Researcher: The target is a STAS/SEC14 domain-containing protein from Haloferacaceae.

Target sequence: MSADVYRYGIVDGVAVFDLTEFEISGDTLLEEFFGTVQNVFVRPDVTASVFVLGDEGGISKRFFQRFDFLVSRIEGYEIGRVALVGPSAKQVALRGRFRGSDVIVETPETPQEAMDWARA

Starting nanobody, numbered sequentially rather than by an antibody scheme: DVQLVESGGGLVQAGGSLRLSCAASGFTIRDYNVYWGRQAPGKGREWVSGIVAAFGDTAYASSVKGRFTISRDNAKNTLYLQMNNLKPEDTALYYCAKRVGRGSRDLYWGQGTQVTVSS

The predicted pose of the binder on its target:
């Protein structure tokens, strides 16, 4: 059985985080993940992000806390667009955390749609 | 006029340390995201480290994390890069940069300071 892992890449100024095999219902590697996201978001060549969420499990309280912290800083990183791809319940839950932010958030059906939108 | 003037480069043995400085003029360093980049001979320019204006969050390229520390002195309007445990692959021309403005991927770059790490 594979350990929980996340993958990421930067394509055309878009930071893509593949969480389809990364459990966000627990706390395993959570601080490492958000440290990586911050490290990527500080880069001068990154202006948008896509998070591809897994189908299974929920979202832990600690994940929401760290996500809220990221969102509170995201405009300072100059990230202007965020796409959330995944089950509608997770899209709705995480989209709601951007309330009051100037970041434009979308919930496309597929990662390719998310990439196409995030580049624009 | 915006100017970024790097200094502190030199020749150092592997395992050694250097501290680079970037004196900024024409803008207040605290108000902008600022960066260090480097360019090795025959290679493209790569990002090394950054510090975000709001909050002071820092980040590092994986190849330098744990060895390099970015910092700023807002009173002196100066950006620093402390480089420890230097390796031959760190040999490069080091530049500081500032983001042109909010929402822009464009950077103002300095002229650079040479760091050469001998084995």

Modeller: Every structure and outcome here reflects a computational prediction, not a laboratory measurement.

Researcher: What does R99D/S104R do in the binder's CDR3?

Modeller: The calculation strongly disfavors it. Binder Arg99 forms a salt bridge with target Glu78 and hydrogen-bonds to the backbone of target Pro44. Aspartate loses both and puts a negative charge beside Glu78. The new Arg104 reaches that glutamate's backbone, but the charge reversal probably outweighs this gain.

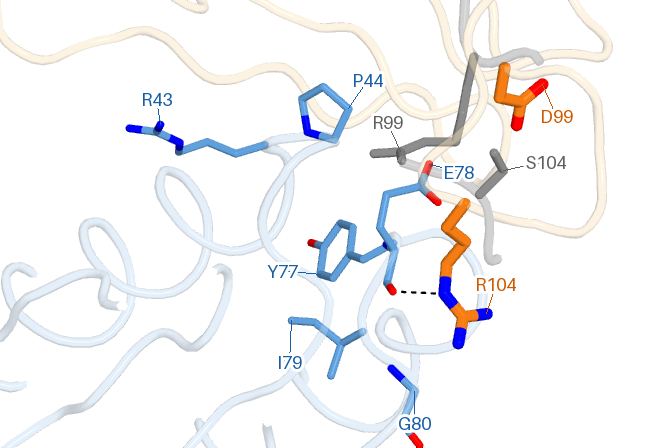
R99D/S104R near target Pro44 and Glu78, with old side chains gray, new ones orange and target residues blue. The close-ups each come from a single predicted structure, whose polar contacts are dashed; the text follows the consensus of the predictions, so the two can differ.

Researcher: And Y35D, in CDR1?

Modeller: It is disfavored relative to the template, still the starting design. Aspartate touches target Pro44 as tyrosine does, but hydrogen bonds rearrange elsewhere, and binder Thr58 and Gly103 lose theirs. An aromatic ring may suit the nonpolar proline better.

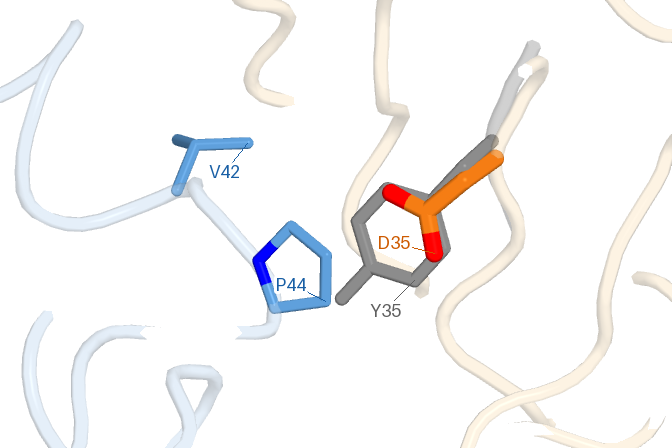
Y35D beside target Val42 and Pro44.

Researcher: How does F55I/D57S/L107Y fare?

Modeller: This mutant is strongly disfavored. In the template, CDR2 residues Phe55 and Asp57 meet target Arg73, the latter through a salt bridge, while CDR3 Leu107 rests against target Pro44. The mutant cannot be placed reliably, so blaming the missing charge is only a guess.

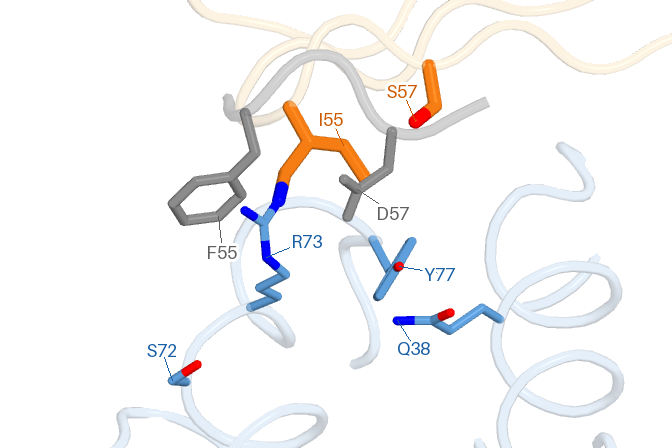
F55I/D57S with target Gln38, Arg73 and Tyr77.

Researcher: What about N33L/G50V/G101K, one substitution in each CDR?

Modeller: The calculation disfavors it. Binder Asn33 hydrogen-bonds to the backbone of target Gly76, whereas leucine contacts target Tyr77 and Glu78. Binder Val50 settles against target Val42, but binder Val52 loses that contact, and the new lysine finds no lasting partner. No substitution can be singled out.

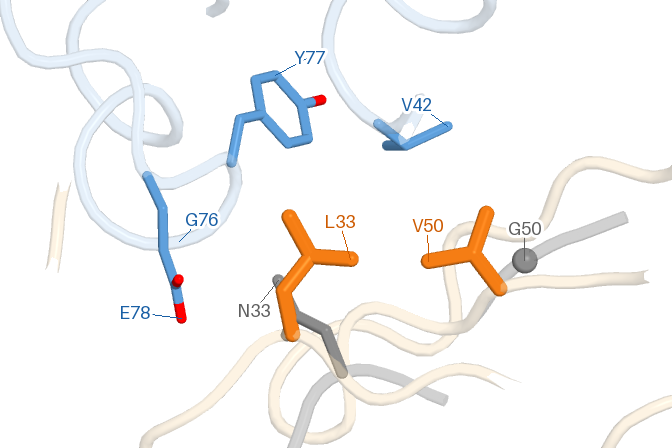
N33L/G50V near target Val42, Gly76, Tyr77 and Glu78.

Researcher: What happens with A59L in CDR2?

Modeller: It comes out strongly disfavored. Alanine fits against target Asn39 and Val42, while leucine shifts to Val42 and Arg43. Binder Thr58 also loses its backbone hydrogen bond to target Gln38, suggesting that the extra bulk displaces this strand.

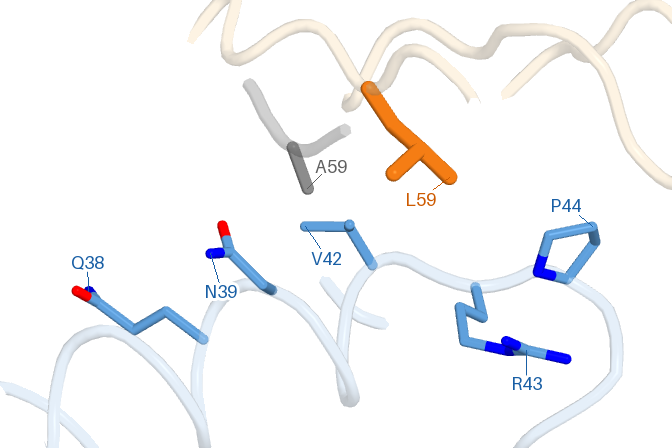
A59L beside target Asn39, Val42 and Arg43.

Researcher: And the neighboring pair, D57I/T58L?

Modeller: Heavily disfavored, with no dependable binding arrangement predicted. Binder Asp57 pairs with target Arg73 and hydrogen-bonds to target Tyr77, and isoleucine can do neither. Binder Thr58 reaches target Gln38 through its backbone, so losing the aspartate seems the likelier cause.

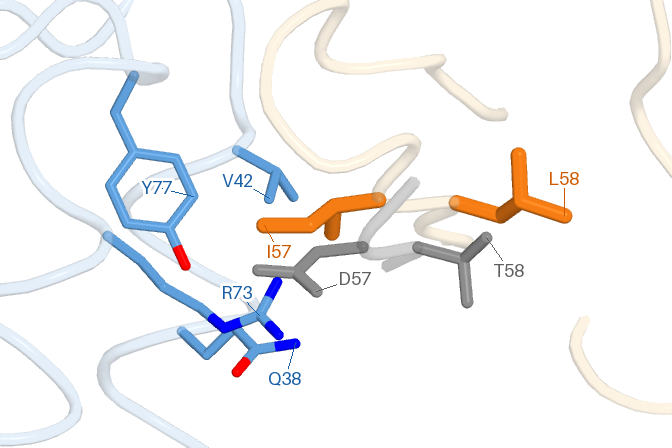
D57I/T58L with target Gln38, Arg73 and Tyr77.

Researcher: How does Y35R compare with the template?

Modeller: The calculation strongly disfavors it and finds no convincing placement. A flexible, charged side chain replaces the ring lying against target Pro44. Together with Y35D, this suggests that neither charge suits the position.

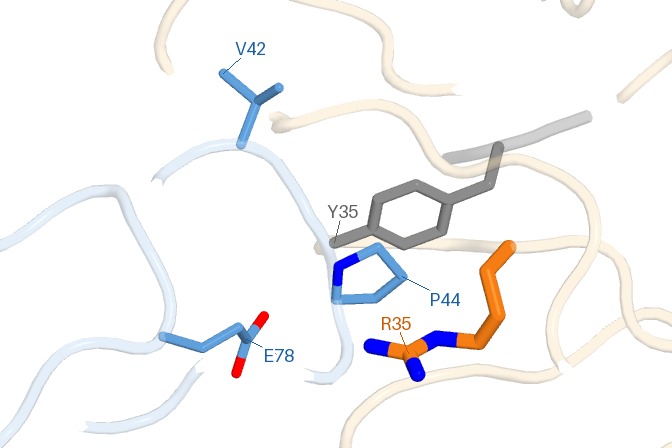
Y35R near target Val42, Pro44 and Glu78.

Researcher: What does F55Q/D57Q do?

Modeller: It is disfavored. Binder Gln55 still touches target Arg73, and binder Gln57 hydrogen-bonds to target Gln38 and Tyr77. However, the salt bridge disappears, as does the backbone bond from binder Thr58. Neutral hydrogen bonding apparently makes an incomplete substitute for the charge pair.

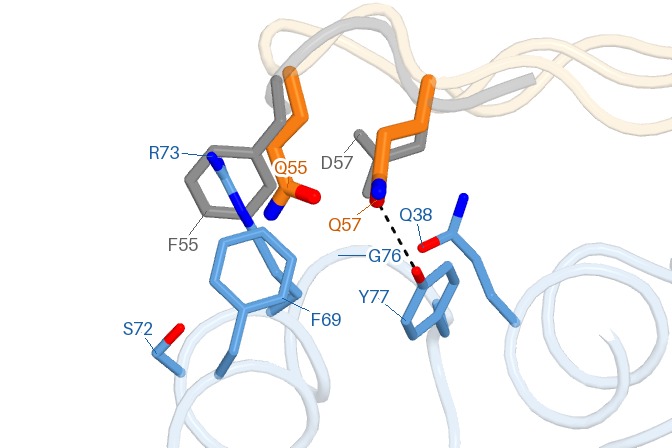
F55Q/D57Q beside target Gln38, Arg73 and Tyr77.

Researcher: And F55N/R102A?

Modeller: This one is favored and becomes the template. Binder Asn55 keeps phenylalanine's contact with target Arg73 and adds a hydrogen bond from its own backbone. In CDR3, position 102 only grazes target Glu78 before and after, while binder Arg105 gains contact with target Asp45. The ring at 55 seems dispensable, though either substitution could account for the gain.

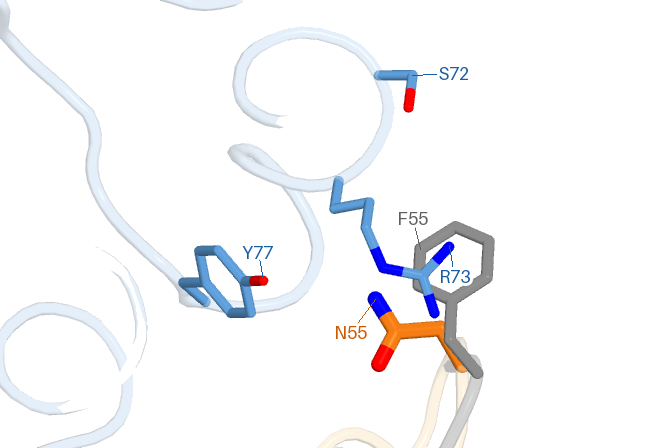
F55N near target Ser72, Arg73 and Tyr77.

Researcher: What comes of G103R in CDR3?

Modeller: The calculation favors it, so it is carried forward. Arginine retains glycine's backbone hydrogen bond to target Glu78 and lays its side chain against target Glu78 and Gly80. The benefit probably comes from covering surface that glycine cannot reach.

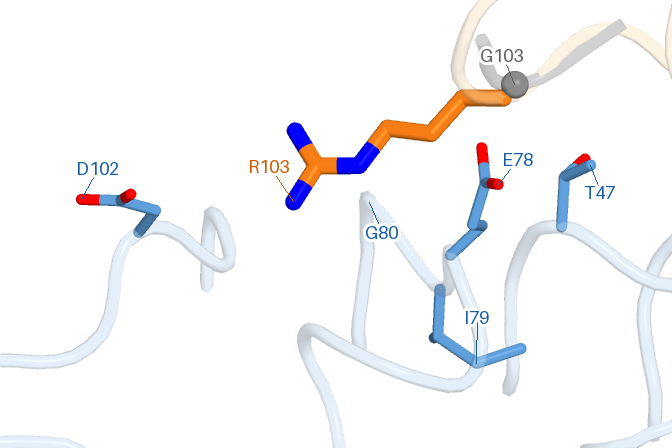
G103R beside target Glu78, Ile79 and Gly80.

Researcher: How about A59Y?

Modeller: It is strongly disfavored. Tyrosine keeps alanine's contacts with target Asn39 and Val42, but the binder's framework Trp47 loses touch with target Arg43. Leucine causes the same loss, which suggests too little room for a large side chain.

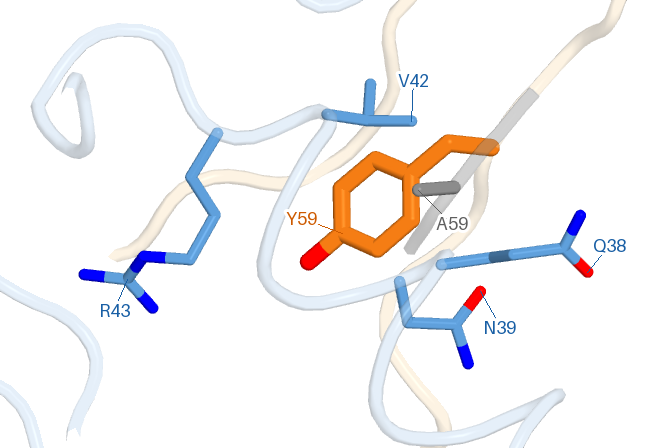
A59Y with target Asn39, Val42 and Arg43.

Researcher: What does I29F/A102Y/S104T do?

Modeller: It is favored, and all three substitutions enter the template. Binder Tyr102 lies against target Glu78, which alanine only brushes, and binder Arg103 gains a hydrogen bond to the backbone of target Ile79. CDR1 position 29 has no persistent target contact either way, and binder position 104 stays peripheral. The tyrosine is a plausible contributor, but its effect is not isolated.

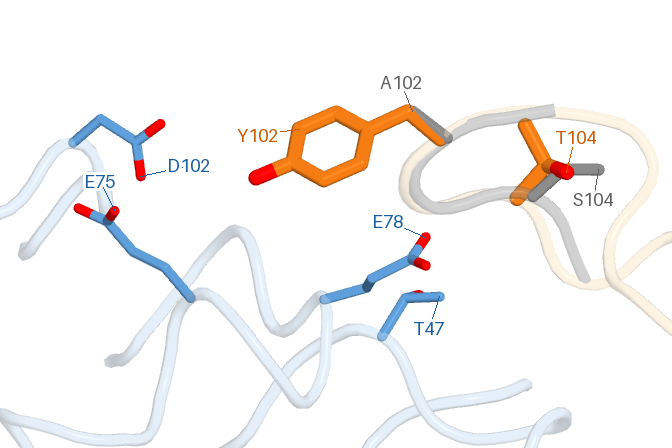
A102Y/S104T near target Thr47 and Glu78.

Researcher: And N33Y/R105Y?

Modeller: The calculation strongly disfavors the pair, leaving the binder's placement uncertain. In the template, Asn33 bonds to the backbone of target Gly76, and binder Arg105 touches target Gly13 and Asp45. A bulky ring may fit poorly at either site.

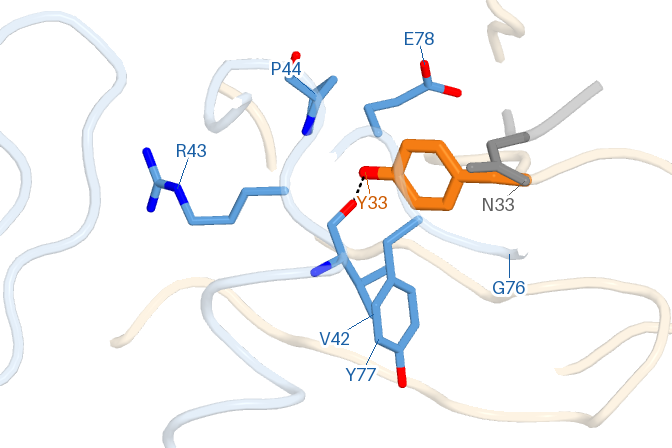
N33Y with target Gly76, Tyr77 and Glu78.

Researcher: What about N33Q?

Modeller: It is disfavored. Glutamine keeps the bond to target Gly76 and adds one to the backbone of target Tyr77, but binder Arg99 loses its bond to target Pro44. The longer side chain may disturb its neighbors enough to cancel the added contact.

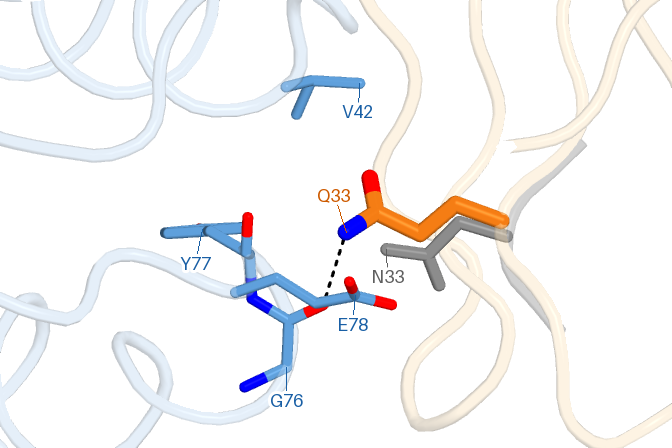
N33Q beside target Gly76 and Tyr77.

Researcher: How does G101R/Y102H/R103P fare in CDR3?

Modeller: The calculation disfavors it. Binder His102 still meets target Glu78, and binder Arg101 finds no stable partner. The template's Arg103 engages target Glu78, Ile79 and Gly80 and forms a salt bridge with target Asp102. Proline, lacking both a backbone NH and a charge, gives all this up, which probably explains the result.

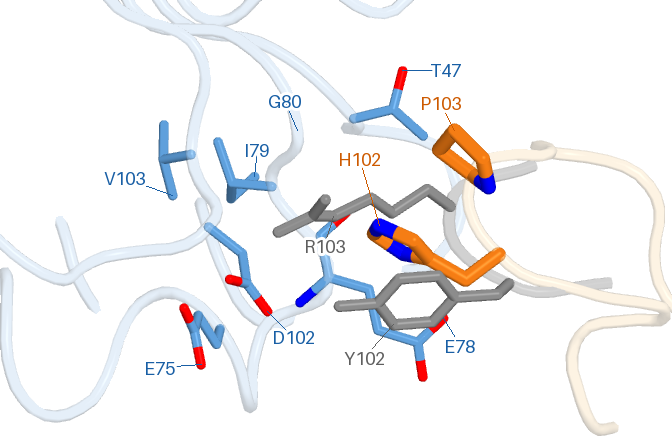
Y102H/R103P near target Glu78, Gly80 and Asp102.

Researcher: And Y35T/R103K/R105N?

Modeller: This mutant is strongly disfavored. Binder Thr35 still touches target Pro44. Binder Lys103 keeps arginine's contacts except the hydrogen bond to target Ile79, and binder Asn105 retains target Asp45 but loses Gly13. With new hydrogen bonds appearing elsewhere, the contacts do not explain so large a drop.

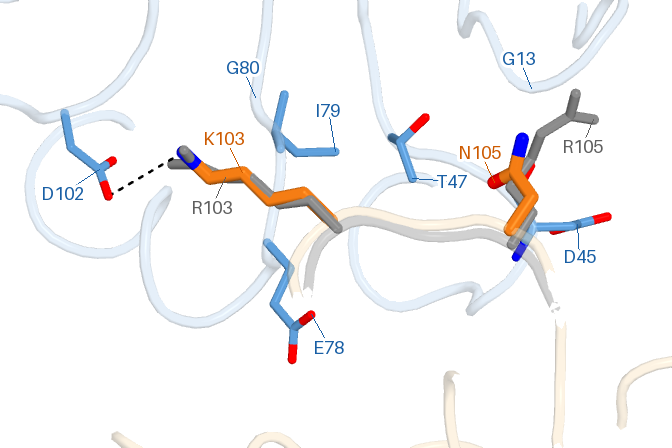
R103K/R105N with target Gly13, Asp45, Ile79 and Asp102.

Researcher: Which design is best overall?

Modeller: The one carrying I29F/F55N/R102Y/G103R/S104T. The calculation strongly favors it over the start and predicts its interface with confidence.

Its sequence: DVQLVESGGGLVQAGGSLRLSCAASGFTFRDYNVYWGRQAPGKGREWVSGIVAANGDTAYASSVKGRFTISRDNAKNTLYLQMNNLKPEDTALYYCAKRVGYRTRDLYWGQGTQVTVSS

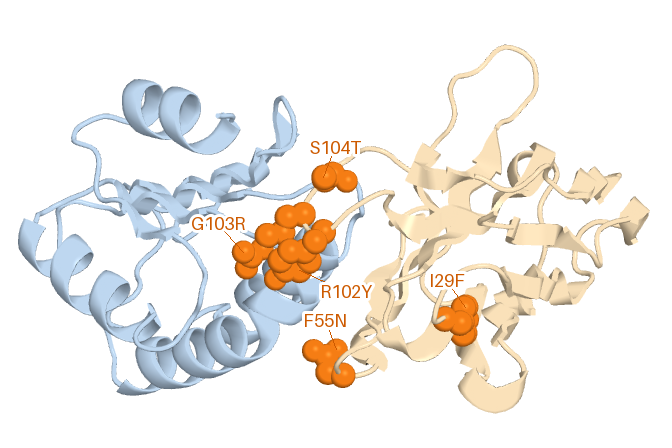
The final complex, with the target pale blue, the binder pale orange and side chains that differ from the start as orange spheres.

Researcher: What does this target want from a binder?

Modeller: The predictions favor complementary charges: binder Asp57 against target Arg73, binder Arg99 against target Glu78, and binder Arg103 against target Asp102. Arg103 also covers target residues 78 to 80, and it is the only gain traced to a single substitution.

They also favor surrounding target Pro44 with the binder's aromatic and nonpolar Tyr35, Trp47 and Leu107. Small residues suit the apparently tight sites, with binder Asn33 bonding to the target backbone and binder Ala59 against target Val42. Binder Asn55 and Tyr102 fit well, though each is favored only alongside other substitutions.

On this evidence, avoid bulk at binder positions 33 and 59, charge at 35, an acid at 99, proline at 103 and loss of the acid at 57. An added contact is not enough if established ones are lost around it.